Mutating a nanobody against a propanediol dehydratase subunit

The target is the medium subunit of Veillonella propanediol dehydratase, or possibly one domain of it.

Target sequence: MEVIIAPKPTIMIYHHPNVSVETIQDLLFGIEEEGIPYSLEARAASDDILLMADEASHASALSVGVGCSADTLVLSYKNLPPHQFIYRLRNYKQAKQTMRALGANAARLVKGNPFKTDPGLEVAF

Starting nanobody: QVQLVESGGGLVQVGGSLRLSCVVSGSKLGLLSIGWYRQAPGKRREMVADIDFADDIEYAGSVKGRFTISRDNAKKTSYLQMNNVKPEDTGVYYCRLTLTRVYWGQGTQVTVSS

In silico complex, binder last:
């Protein structure tokens, strides 16, 4: 009998179908450098990026979600009220360093470590 | 400006109970990780209890089963319910919040007497 091993818990990233891994590479590097695993899933394009991030957070066994549209990234977690965010980054293609900070902060939320400060991140606190 | 204010400390008899409160102001987020630490004279500050952003709770082994951490996000308040207190629970109790830096309250004294 084969032992069924549950999938390891990950941060969930929901993205519009036309967003490539290369386009968000620095977000992924930010998460990876903090040592937390992530999963990527393409989802139907929606103008409600805050909802997408919220849905990703509920799908995440680590309770952390990132929503990714063509121009906007949102970091959320499952216990936030609807339509709220922790961090948002608009026009992320022009802000690779800030995108990397956002990824690191997703992982730091999981670990309980202090967030990185970056002036390009729109904060909810 | 983020501020943490502890209250509820005082003198309590061995085996008694006490409830500490930590009120957080100056932050718009009410669901982040918050913890309670304590420091006895001449000793390092140690973790007592922590409740993270996802409501996962951790306790120091010395208090597990006797202390309960909770929070009320609407009031931006964390509570530490201390039951069956022991002399080694004596110390200054601090709450700790992590955002872009670590924030501490001023502390509240708990003294356990026989």

Residues are numbered sequentially along each chain, not by an antibody scheme. Every structure and every verdict on binding here comes from computation, not measurement.

In the starting model, nanobody Phe53 in CDR2 lies against target Ser63, Val64, Tyr77, Leu109 and Val110, while its backbone and nearby Asp55 hydrogen-bond to target Asn79. In CDR1, Lys28, Leu29 and Leu32 meet target Ala124, Phe125 and Tyr77, respectively. In CDR3, Thr98 rests on target Asn113 and Pro114, Leu99 forms a backbone hydrogen bond with target Phe115, and both Leu99 and Thr100 touch target Phe125.

All mutations are in the nanobody. Each variant is built on and compared with the template, the best design so far.

What does Phe53Leu do in CDR2?

Prediction: The modelled interface deteriorates sharply, and the nanobody can no longer be placed reliably. Leucine is still hydrophobic, but it probably cannot cover the patch around target Val64, Tyr77, Leu109 and Val110 as the broad ring does.

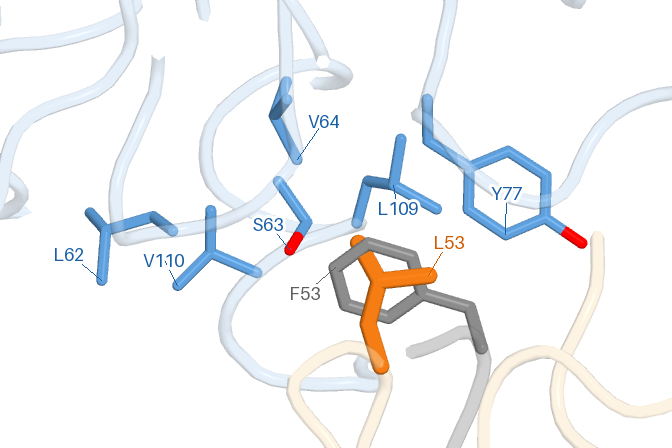
Phe53Leu near target Val64, Tyr77, Leu109 and Val110, with the old side chain gray, the new one orange and target residues blue. These views use one predicted model apiece and draw its polar contacts as dashes; the text follows the consensus of the predictions, so the two can differ.

How does Leu32Tyr in CDR1 fare?

Prediction: This variant is expected to be a weaker binder. Leucine touches target Tyr77, and tyrosine adds target Leu109 and Phe115. The wider reach does not pay, perhaps because a rigid ring fits the space less well.

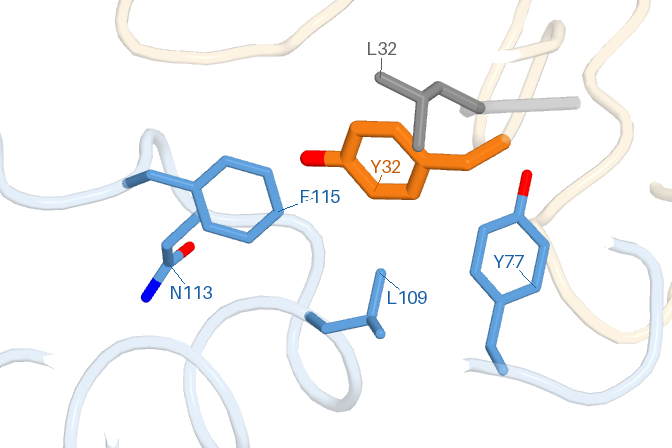
Leu32Tyr with target Tyr77, Leu109 and Phe115.

What follows from Leu31Ile/Thr98Leu, in CDR1 and CDR3?

Prediction: The pair is computed to be highly unfavorable, leaving no dependable binding mode. Leu31 has no lasting target contact, whereas Thr98 sits against target Asn113 and Pro114. A longer side chain may crowd that loop, but the two mutations cannot be separated.

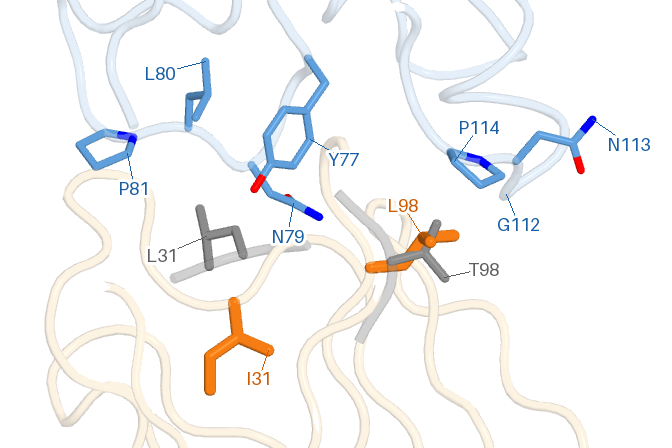
Leu31Ile/Thr98Leu with target Tyr77, Asn79, Asn113 and Pro114.

What happens with Leu32Phe?

Prediction: Predicted affinity decreases. The ring keeps target Tyr77 and adds target Ile86, Leu109 and Phe115. Since both aromatics lose to leucine, ring size or shape is a likelier cause than tyrosine's hydroxyl.

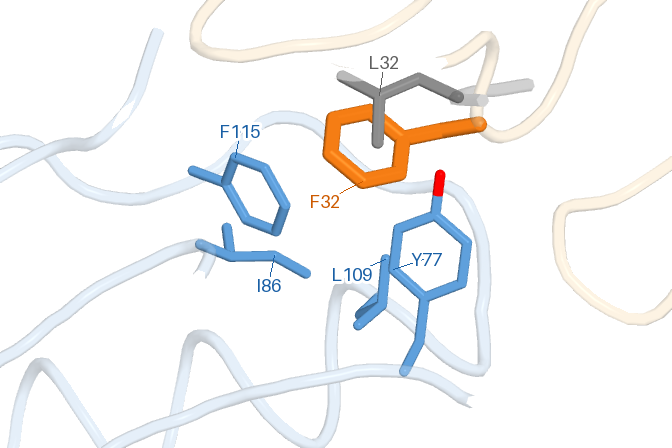
Leu32Phe with target Tyr77, Ile86, Leu109 and Phe115.

What is the effect of Phe53Ser?

Prediction: It is predicted to destabilize the complex severely, and no trustworthy pose emerges. Small, polar serine offers little to the hydrophobic patch that phenylalanine covers, which fits the result with leucine.

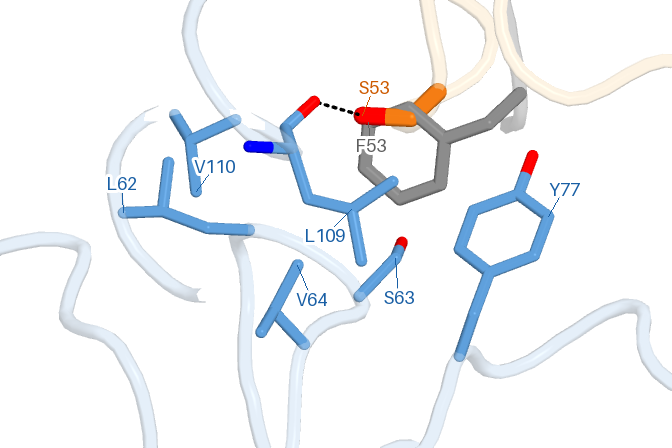
Phe53Ser with target Val64, Tyr77, Leu109 and Val110.

How does the complex respond to Thr100Ala in CDR3?

Prediction: Predicted affinity decreases steeply, and the nanobody's placement becomes uncertain. Threonine lies against target Phe125. Alanine lacks its hydroxyl and its branched shape, either of which may help seat CDR3.

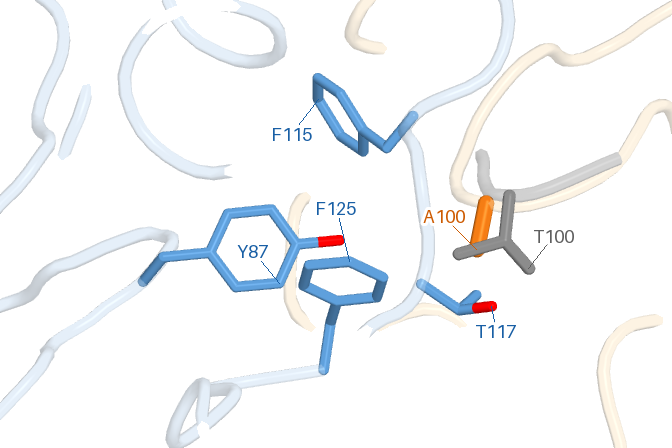
Thr100Ala with target Tyr87, Phe115, Thr117 and Phe125.

What comes of Leu31Tyr/Ala54Ser/Leu99Val/Thr100Asn, spanning all three CDRs?

Prediction: A far weaker binder is expected, with no settled pose. In the template, Leu31 makes no stable contact and Ala54 only grazes target Ser63 and Asn79. Leu99 and Thr100 both meet target Phe125, so shortening one and reshaping the other is a plausible but unproven cause.

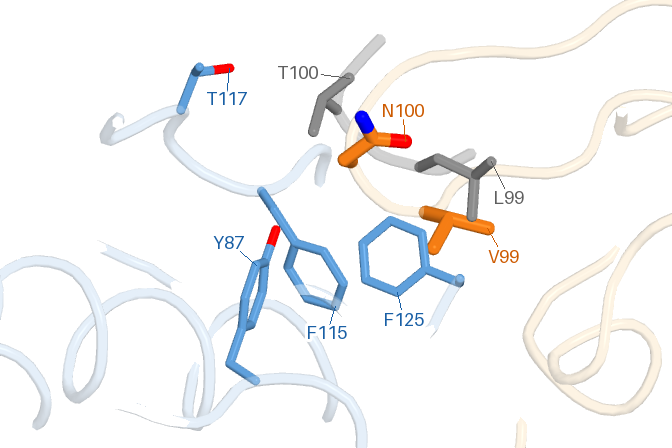
The Leu99Val and Thr100Asn mutations with target Phe115, Thr117 and Phe125.

Where does Leu31Tyr/Arg101Lys, in CDR1 and CDR3, leave the design?

Prediction: Predicted affinity is essentially unchanged, so the template stays. Tyr31 just brushes target Tyr77, and lysine keeps both arginine's positive charge and its faint contact with target Pro114. Nanobody Leu32 gains contact with target Leu109, to no evident benefit.

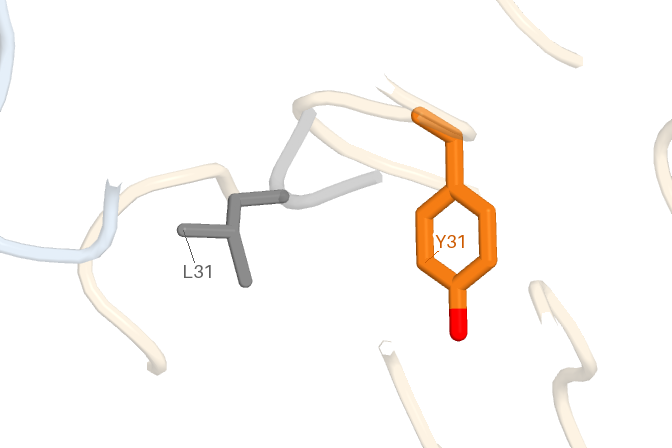
Leu31Tyr, with the old binder overlaid on the new pose and no target residue near enough to draw.

What does Thr100Lys/Arg101Ile do to CDR3?

Prediction: The modelled interface deteriorates greatly, and no credible arrangement is found. A long, charged chain replaces threonine beside target Phe125, while position 101, which only skims target Pro114, loses its charge. The alanine result casts suspicion on position 100, though either mutation could contribute.

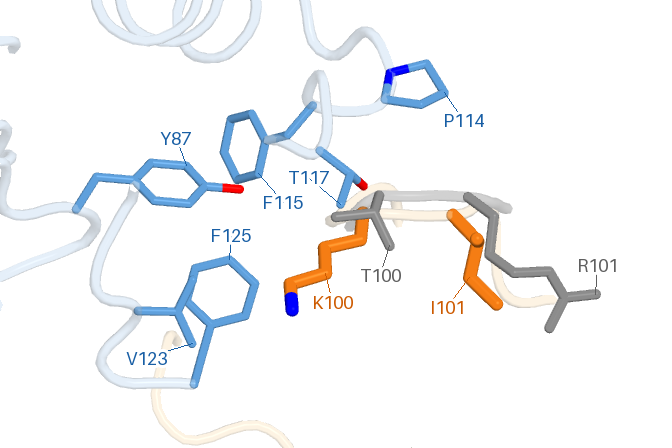
Thr100Lys/Arg101Ile with target Pro114, Phe115, Thr117 and Phe125.

How does Leu31Phe compare?

Prediction: The modelled interface improves, and this variant becomes the template. Neither side chain holds a steady target contact, but nanobody Leu29 now reaches target Leu80 and Ala124. The effect may be indirect, through the shape of CDR1.

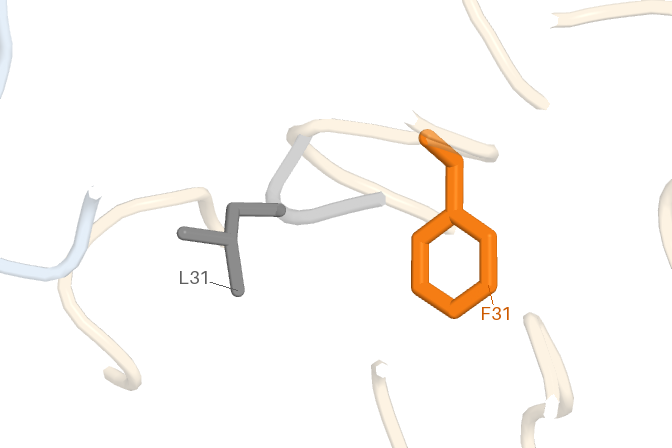
Leu31Phe, with the old binder superimposed on the new pose and no target residue within drawing range.

What results from Asp55Gly/Thr100Ser, in CDR2 and CDR3?

Prediction: The pair is predicted to destabilize the complex greatly, leaving the pose unresolved. In this template Asp55 only grazes target Asn79, while Thr100 lies against target Thr117 and Phe125. Serine keeps the hydroxyl but drops the methyl, hinting that threonine's shape matters, although glycine could also loosen CDR2.

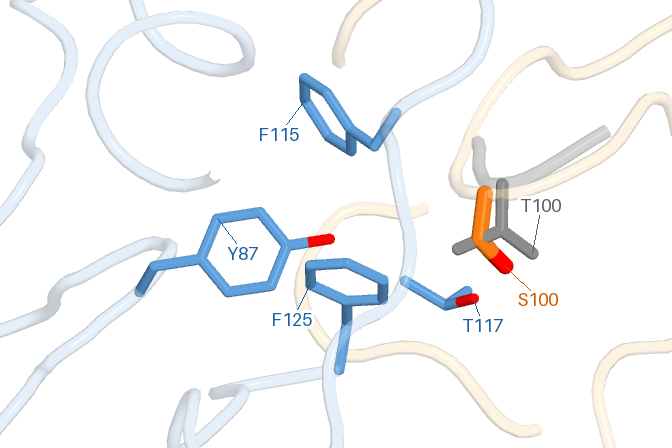
The Thr100Ser mutation with target Phe115, Thr117 and Phe125.

What is the outcome of Thr98Val/Arg101Lys?

Prediction: Predicted affinity increases, and both mutations enter the template. Val98 keeps target Pro114 but loses Asn113, Lys101 still skims Pro114, and nanobody Lys28 leaves target Ala124. Valine is threonine's nonpolar look-alike and may suit the proline ring better, but it is not tested alone.

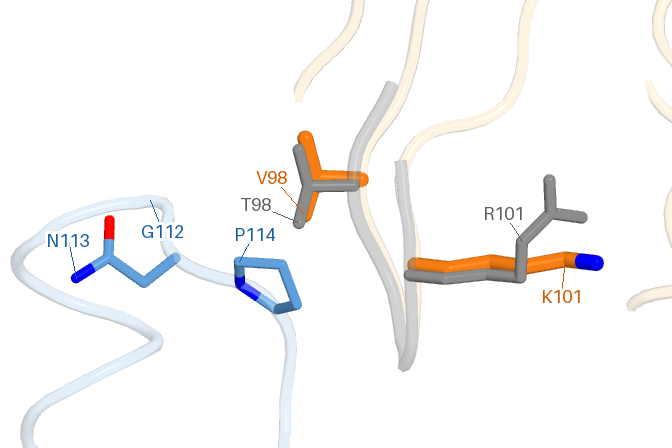
Thr98Val/Arg101Lys with target Gly112, Asn113 and Pro114.

What about Val98Met?

Prediction: This mutation is computed to be strongly unfavorable, even though methionine adds target Gly112 and Asn113 to the Pro114 contact. Together with the leucine variant, this suggests that the site suits a short side chain branched close to the backbone.

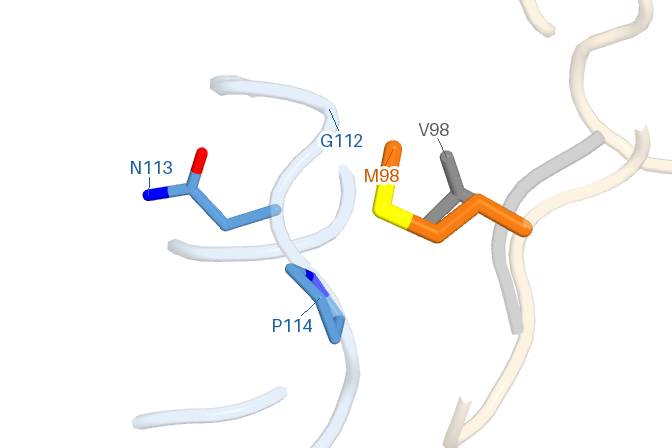
Val98Met with target Gly112, Asn113 and Pro114.

How does Ser33Tyr in CDR1 affect the complex?

Prediction: The variant is expected to be a weaker binder. Serine has no persistent contact, whereas tyrosine hydrogen-bonds to the backbone of target Leu109 and Val110, in a helix, and touches target Gly112. Nanobody Leu29 loses target Leu80, which may offset those gains, but the contacts give no clear explanation.

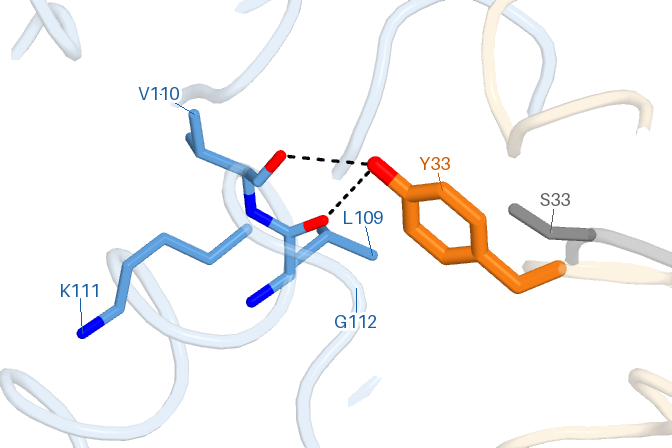
Ser33Tyr with target Leu109, Val110, Lys111 and Gly112.

What does Phe31Leu/Ser33Tyr/Ala54Leu/Val102Tyr do across the three CDRs?

Prediction: The combination is predicted to stabilize the complex, and it becomes the template. Tyr33 makes the same hydrogen bonds and lies against target Leu109 and Gly112. Leu54 rests on target Ser63 and Lys78, which alanine only grazed. Tyr102 reaches target Pro114, where valine had no steady contact, and nanobody Leu99 gains packing against target Phe115.

There are losses too. Position 31 gives up a faint touch on target Tyr77, nanobody Leu29 leaves target Leu80, and Phe53 loses target Ser63 and its backbone bond to Asn79. Since Ser33Tyr alone is unfavorable, the gain appears to need one or more of its companions.

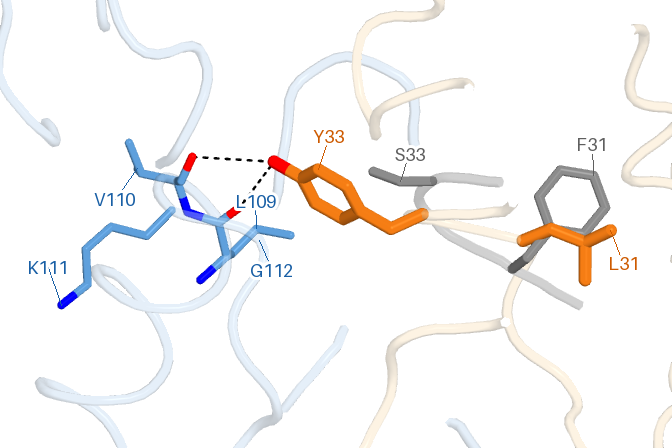
The Phe31Leu and Ser33Tyr mutations with target Leu109, Val110, Lys111 and Gly112.

How does Phe53Leu/Leu99Arg, in CDR2 and CDR3, turn out?

Prediction: The modelled interface deteriorates. Leu53 keeps target Tyr77 but loses Val64, Leu109 and Val110. Arg99 retains the backbone bond to target Phe115 and the contact with Phe125, but no longer packs against Phe115. Nanobody Leu32 also loses target Phe115, and Leu54 loses target Ser63. Both mutations thin the hydrophobic packing, so either may be responsible.

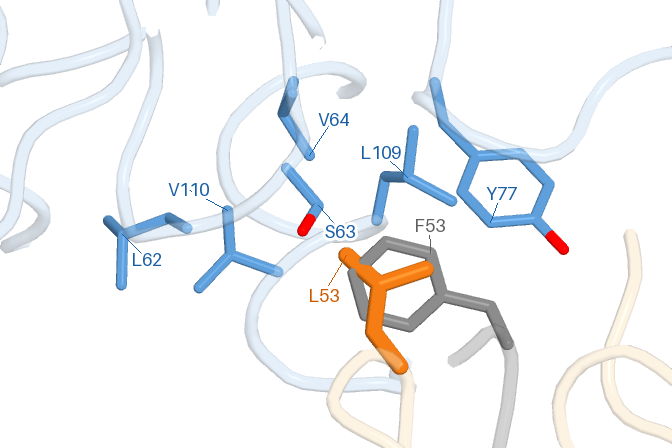
The Phe53Leu mutation with target Val64, Tyr77, Leu109 and Val110.

The best design overall carries Ser33Tyr/Ala54Leu/Thr98Val/Arg101Lys/Val102Tyr, with position 31 back to leucine. Its interface is modelled with confidence, and it is expected to be a much stronger binder than the starting nanobody.

Final sequence: QVQLVESGGGLVQVGGSLRLSCVVSGSKLGLLYIGWYRQAPGKRREMVADIDFLDDIEYAGSVKGRFTISRDNAKKTSYLQMNNVKPEDTGVYYCRLVLTKYYWGQGTQVTVSS

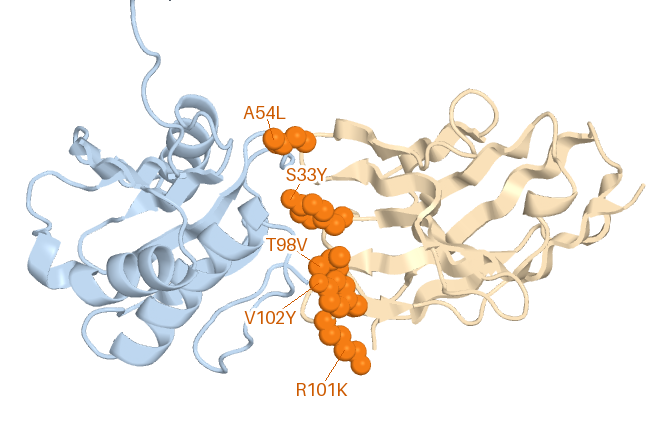
The whole final complex, with the target pale blue, the binder pale orange and side chains that differ from the start as orange spheres.

For this target, the predictions favor close-fitting, mostly hydrophobic side chains on two surfaces. On the first, nanobody Phe53 spreads its ring over target Val64, Tyr77, Leu109 and Val110, with Leu32 alongside on target Tyr77 and Phe115. On the second, CDR3 follows the target's loop, with compact Val98 at Asn113 and Pro114, Leu99 bonded to the Phe115 backbone, and Thr100 against Thr117 and Phe125. Nanobody Leu29 also meets Phe125. Tyr33, Leu54 and Tyr102 extend the interface, but are favored only as a group, introduced along with the return to Leu31.

The predictions argue against smaller side chains at nanobody position 53, aromatics at 32, long chains at 98, replacing Thr100, and adding Tyr33 alone. Extra contacts do not by themselves raise predicted affinity, and fit seems to count for more than reach.